# Designing a nanobody against nitrogen regulatory protein P-II

The target is bacterial nitrogen regulatory protein P-II: MKLIIAVVQNEDADAVIDALLETDFRATRLASTGGFLRRGNTTIMIGVQDHQVDQVLDVIRHEARARAQQGEGTEVQTSAATVFVLNLEDYHRL

The starting nanobody, numbered sequentially along its chain: QVQLQESGGGLVQPGGSLRLSCAASGTIIEKSLLGWYRQAPGKERELVASISPSGSPNYAESVEGRFTISRDNVKNTLYLQMNSLKPEDTAMYYCRDFFRKSWGQGTQVTVSS

Modelled complex:
């Protein structure tokens, strides 16, 4: 099992989450209670099987790149998304 | 204009097989994330299978091992091979292009004695 942590721009978060849910991936938006997270970015968690990682990356790449292209005038200087792929040893639903 | 057209549905006995086709025009499917959805009467539309541009498939648990999604980039066509069909597979089946946000019109599959 893998856990994917995706950091996307706030403007892209809804589109990314909607596309992930449409393709049957469970996505959770992370929030900070202490105000530590920077404004402008949203962090999304996605739990997947090992063989599903490529498809999730394709969804995120497509949705984030689409907005970056729409925002051009000069080359966009920020990354569209940063994605971490982590091995999960275990999880529990309580 | 992007058009997705399903075919291959029909009436089949339990344990039988069908192959659905989704022909695309006005787009090239090679670079897209594609899928099949189904909707049974009184139920929500559900994802059955999807396939990435790299050819990586993903299946709903209820169909894994019985259904195979594939695509032919030369014919610009998405397929769903459905084997060991059950009455629970009875539904309208829809082709979806996720990146272009396009739907087909659907093809009916009915599994009954």

Every structure and change in binding here comes from prediction, not measurement.

## P53I and S56T

Q: How do P53I and S56T, both in CDR2, affect recognition of the target?

A: Predicted recognition improves. I53 keeps proline's contact with target D58 and adds a backbone hydrogen bond, plausibly because proline lacks an amide hydrogen to donate. Where S56 only grazed the target, T56 rests against its H51 and D54 and hydrogen-bonds to D54 and Q55. Binder S50, S52 and S54 gain contacts too. Either mutation could be responsible, and both enter the working design.

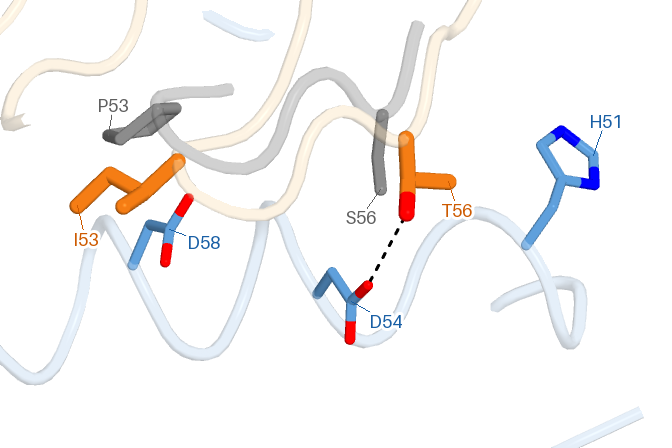
P53I and S56T beside target H51, D54 and D58, with old side chains gray, new ones orange and target residues blue. The close-ups each come from a single predicted structure, whose polar contacts are dashed; the discussion ignores those that don't recur across predictions.

## S54P

Q: Does S54P in CDR2 compromise binding relative to the working design?

A: No, predicted binding is about the same. Proline gives up serine's hydrogen bond to target D54, and binder S50 loses its backbone bond to target Q55. Neither bond seems essential. The working design keeps serine.

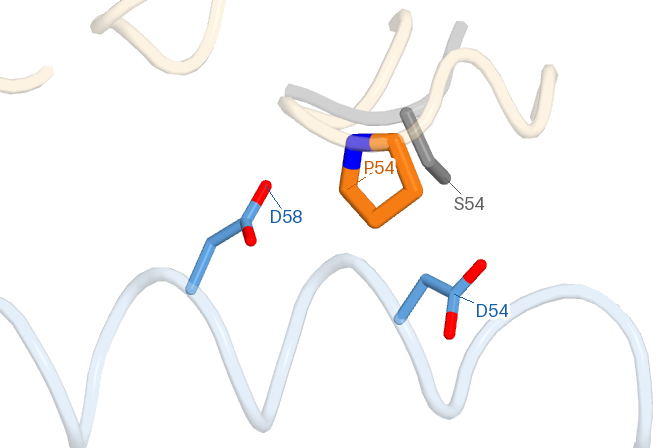
S54P near target D54 and D58.

## I53K and T56S

Q: Do I53K and T56S impair binding?

A: Yes, predicted binding is impaired. K53 retains isoleucine's contacts with target D58 but brings a positive charge near target R61. S56 keeps the hydrogen bonds but, lacking threonine's methyl group, no longer touches target H51. Repulsion, looser packing or both could explain the loss. Neither mutation is kept.

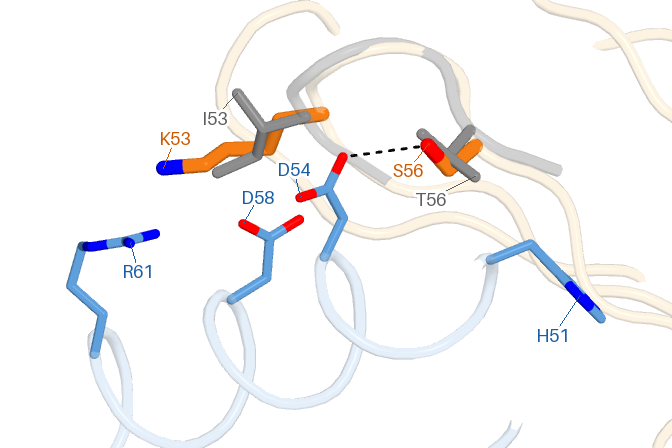
I53K and T56S with target H51, D54, D58 and R61.

## S54R

Q: Does S54R improve or worsen binding?

A: It improves predicted binding. Serine's hydrogen bond to target D54 becomes a salt bridge, while binder S50 again loses its backbone bond. Since proline made little difference here, the gain probably comes from pairing opposite charges. R54 joins the working design.

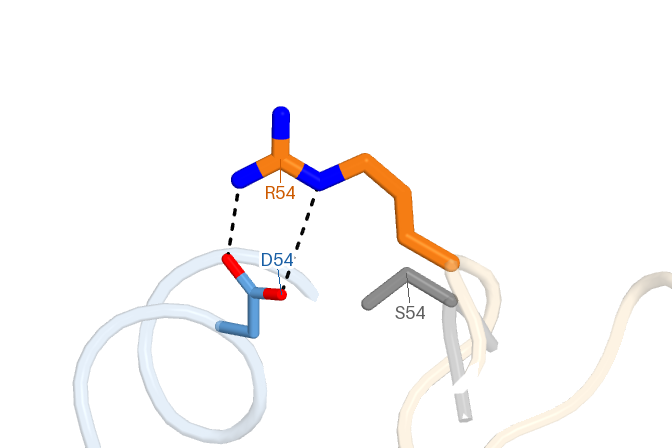
S54R beside target D54.

## I53L and N58L

Q: Is the I53L and N58L variant a stronger binder than the working design?

A: No, it is predicted to be much weaker, and it docks differently. L53 moves from target D58 to E22. In CDR2, N58 had touched target H51 and Q52 and hydrogen-bonded to H51; L58 instead lies against H62, R65, A66 and Q69. Losing a polar anchor may contribute, though the mutations cannot be separated. Both are dropped.

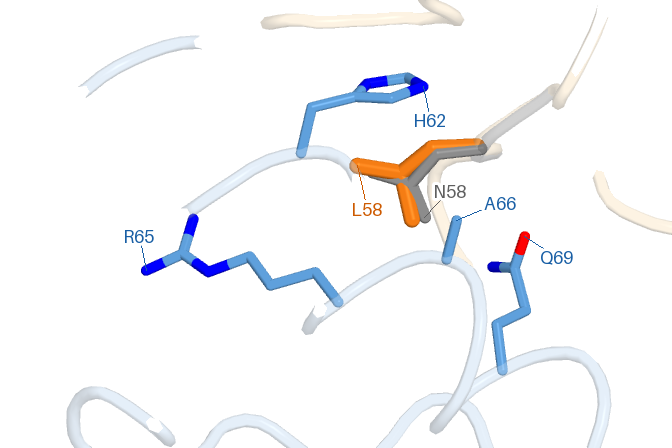
N58L with target H62, R65, A66 and Q69, with the old binder overlaid on the new arrangement.

## L34M and N58D

Q: What do L34M and N58D do to recognition?

A: Predicted recognition improves. Binder D58 keeps asparagine's hydrogen bond to target H51 and adds one to Q52, as suits a carboxylate facing polar donors. Position 34 in CDR1 makes no lasting target contact with either side chain. Aspartate is the likelier cause, but an indirect effect of methionine remains possible. Both are carried forward.

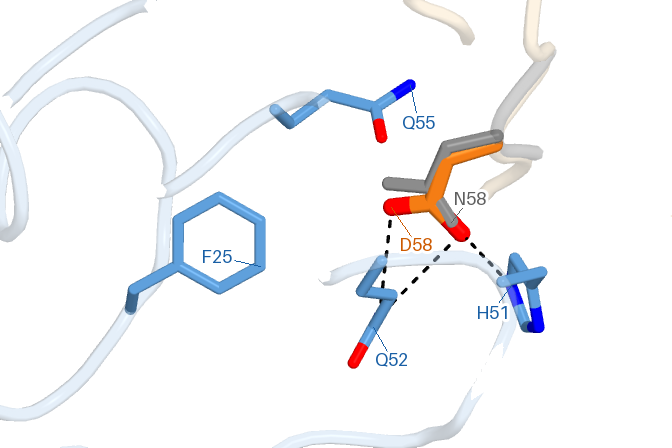
N58D with target F25, H51, Q52 and Q55.

## K31E and F99A

Q: Do K31E in CDR1 and F99A in CDR3 compromise binding?

A: No, the prediction is an improvement. K31 had no steady contact, and E31 only brushes target H62. A99 still touches H62 but gives up phenylalanine's backbone bond to it and contact with target D58. Binder L33 picks up both interactions, binder D58 reaches target Q55, and binder L47 leaves target D24. Removing the ring may let CDR1 settle closer, although the charge reversal could also matter. Both mutations are kept.

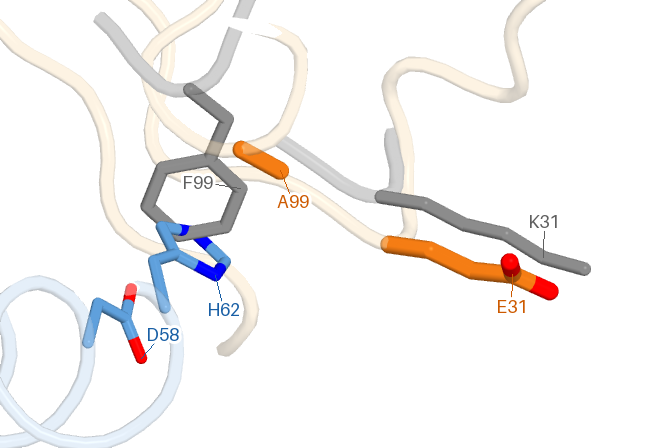
K31E and F99A near target D58 and H62.

## A99L

Q: Does A99L impair binding?

A: Yes, predicted binding is impaired. Leucine touches target V59 as well as H62, but binder L33 loses both interactions it just gained. Framework Y37 also trades its hydrogen bond to the target E22 backbone for one to D24. Bulk at position 99 seems to cost its neighbours more than it adds, so alanine stays.

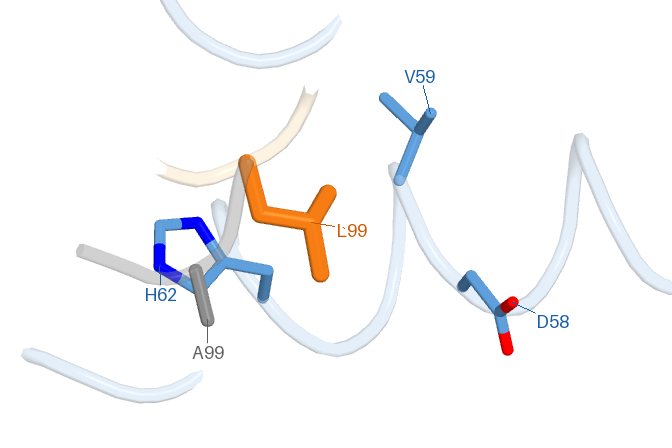
A99L with target D58, V59 and H62.

## T56Y and A99T

Q: Do T56Y and A99T improve or worsen binding?

A: They greatly worsen predicted binding. Y56 loses threonine's contact with target H51 and hydrogen bond to D54. T99 gains a backbone bond to target H62 while binder L33 loses its own, echoing the other larger residues at 99. Either site could be responsible, and neither mutation is kept.

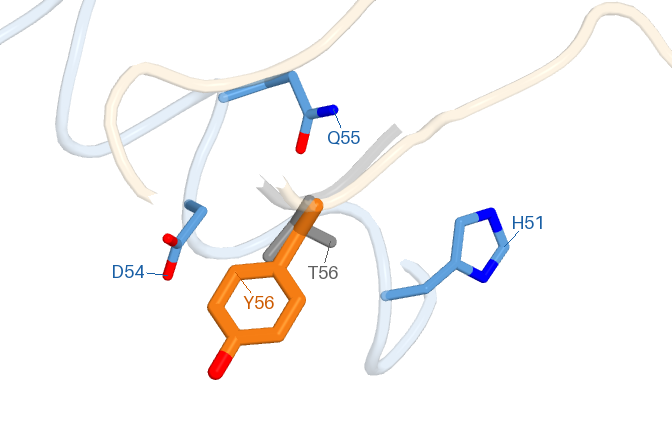
T56Y beside target H51, D54 and Q55.

## R54K and K101Y

Q: Is the R54K and K101Y variant stronger than the working design?

A: No, it is predicted to be far weaker, with no reliable docking arrangement. Both positions had formed salt bridges: R54 with target D54, and K101 in CDR3 with target E63. Lysine preserves the first charge, whereas tyrosine removes the second, making K101Y the likelier but unproven cause. Both are dropped.

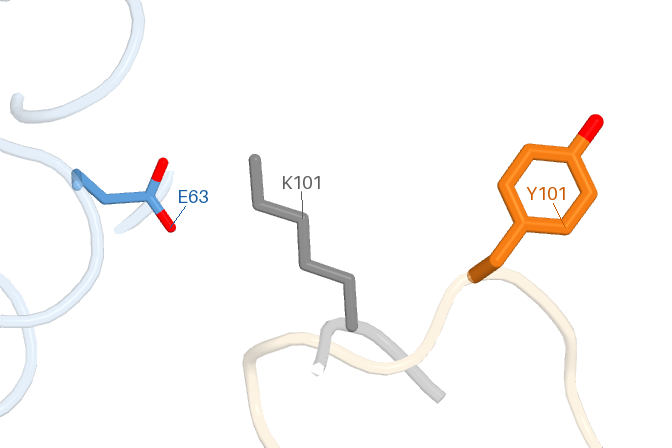
K101Y near target E63, with the variant overlaid on the earlier complex.

## L33H

Q: How does L33H affect recognition?

A: Predicted recognition suffers. Histidine touches target D58 and hydrogen-bonds to H62, but loses leucine's contact with Q55. Binder S50 also loses its hydrogen bond to Q55. A flat, polar ring apparently fits this spot less well, so leucine stays.

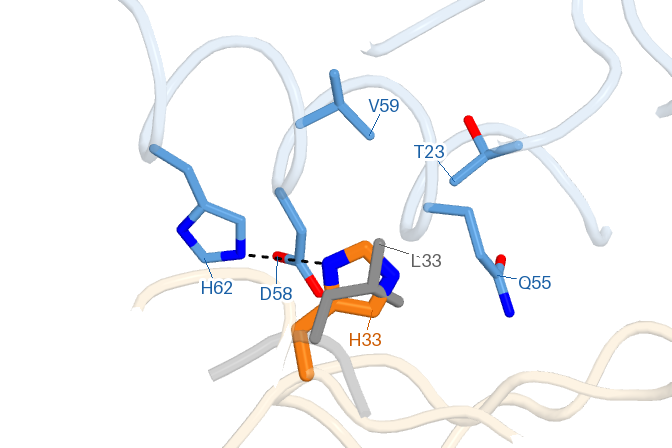
L33H among target T23, Q55, D58, V59 and H62.

## S52Y and I53V

Q: Do S52Y and I53V in CDR2 compromise binding?

A: Yes, severely in the prediction, which finds no dependable complex. S52 had sat against target D54, and I53 against target D58. Tyrosine may crowd the helix while valine reduces packing, but there are no trustworthy new contacts to check. Neither is kept.

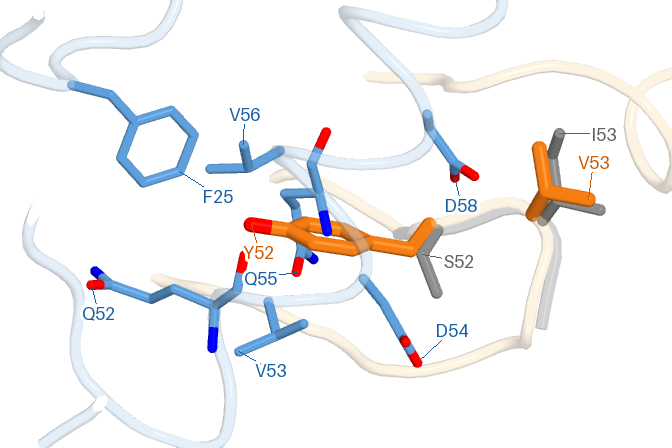
S52Y and I53V near target D54, Q55 and D58, with the variant overlaid on the earlier complex.

## I53Q and D58P

Q: Do I53Q and D58P impair binding?

A: Yes, predicted binding falls sharply, and the binder's placement becomes uncertain. Glutamine makes the side chain facing target D58 polar. Proline removes the carboxylate that bonded to target H51 and Q52, and may distort the binder's backbone. Both are discarded.

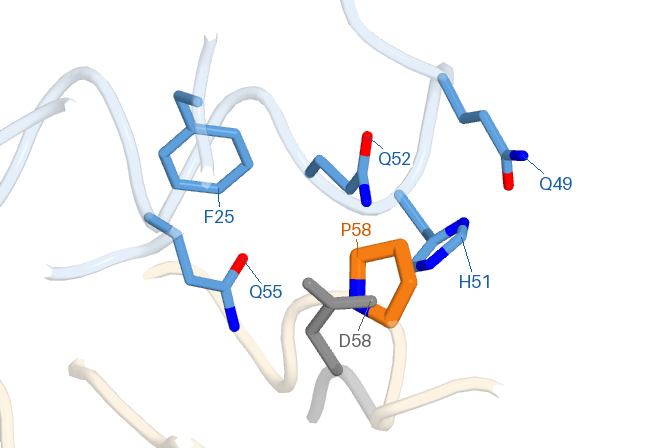
D58P near target H51, Q52 and Q55, with the variant overlaid on the earlier complex.

## T56K and K101D

Q: Do T56K and K101D improve or worsen binding?

A: They worsen predicted binding greatly, leaving no convincing complex. Lysine replaces the compact threonine nestled against target H51 and D54, while aspartate puts a negative charge where K101 paired with target E63. Either could be disruptive, and neither is kept.

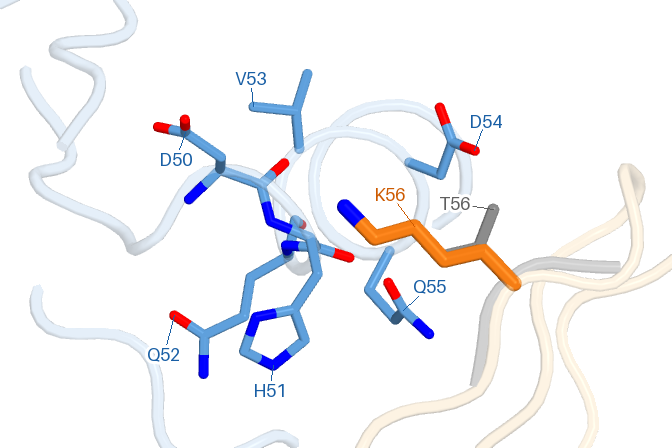
T56K near target H51, D54 and Q55, with the variant overlaid on the earlier complex.

## L33Y and D58G

Q: Is the L33Y and D58G variant stronger than the working design?

A: No, it is predicted to be much weaker and has no settled placement. Tyrosine may be too large for leucine's space beside target Q55 and D58. Glycine removes the side chain that engaged target H51 and Q52. Both are dropped.

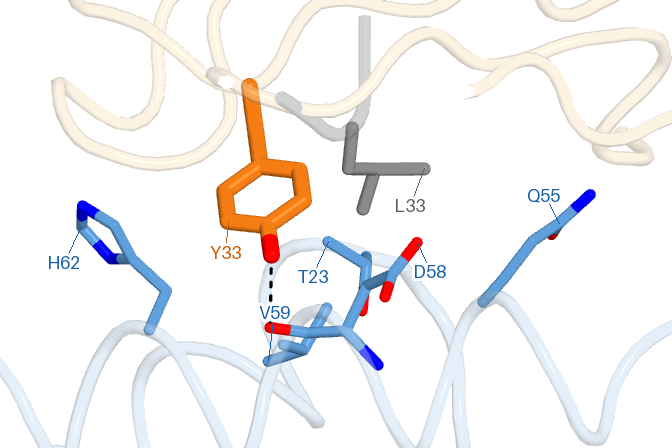
L33Y among target T23, Q55, D58, V59 and H62.

## L33R

Q: What does L33R do to recognition?

A: Predicted recognition suffers badly, with no reliable docking. Although leucine lay beside the acidic target D58, a positive charge here does not help. As with histidine, shape and nonpolar packing seem to matter more. Leucine stays.

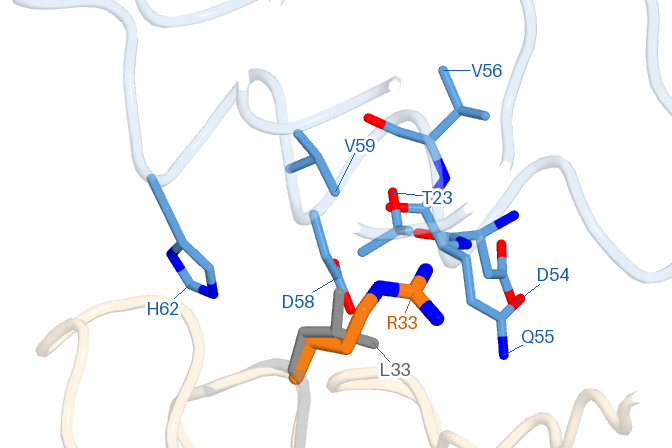
L33R near target Q55, D58 and H62, with the variant overlaid on the earlier complex.

## What this target wants

The best design carries K31E, L34M, P53I, S54R, S56T, N58D and F99A. It is predicted to bind far better than the start, with a confidently modelled interface.

Its sequence is: QVQLQESGGGLVQPGGSLRLSCAASGTIIEESLMGWYRQAPGKERELVASISIRGTPDYAESVEGRFTISRDNVKNTLYLQMNSLKPEDTAMYYCRDFARKSWGQGTQVTVSS

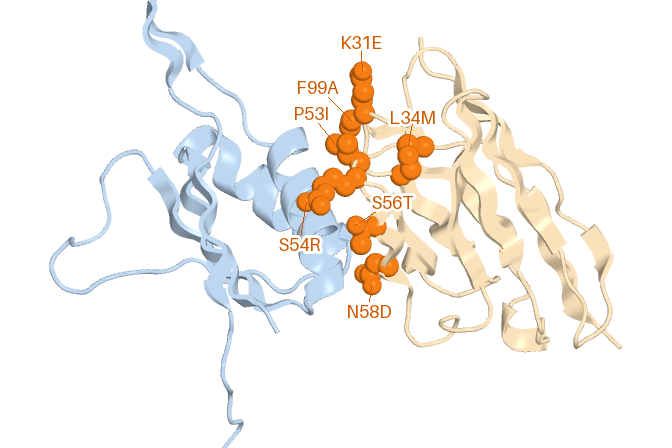
The final complex, with the target pale blue, the binder pale orange and the mutated side chains as orange spheres.

The predictions favor a CDR2 fitted to the target's helical stretch from H51 to E63. That means small S52, nonpolar I53 against target D58, R54 paired with target D54, compact T56 beside target H51 and D54, and an aspartate at 58 bonding to target H51 and Q52. Of these, only arginine's benefit was isolated. Near target H62, they favor leucine at binder position 33 and a small alanine at 99.

Binder R96 and K101 supply salt bridges to target E22 and E63, while Y37, L47 and F98 hold the target's E22–T23 patch. Of this group, only K101 was mutated.

The predictions disfavor histidine or arginine at binder position 33 and leucine at 99. Paired mutations also caution, less conclusively, against bulk at 52 or 56, lysine at 53, and losing the polar side chain at 58 or the positive charge at 101.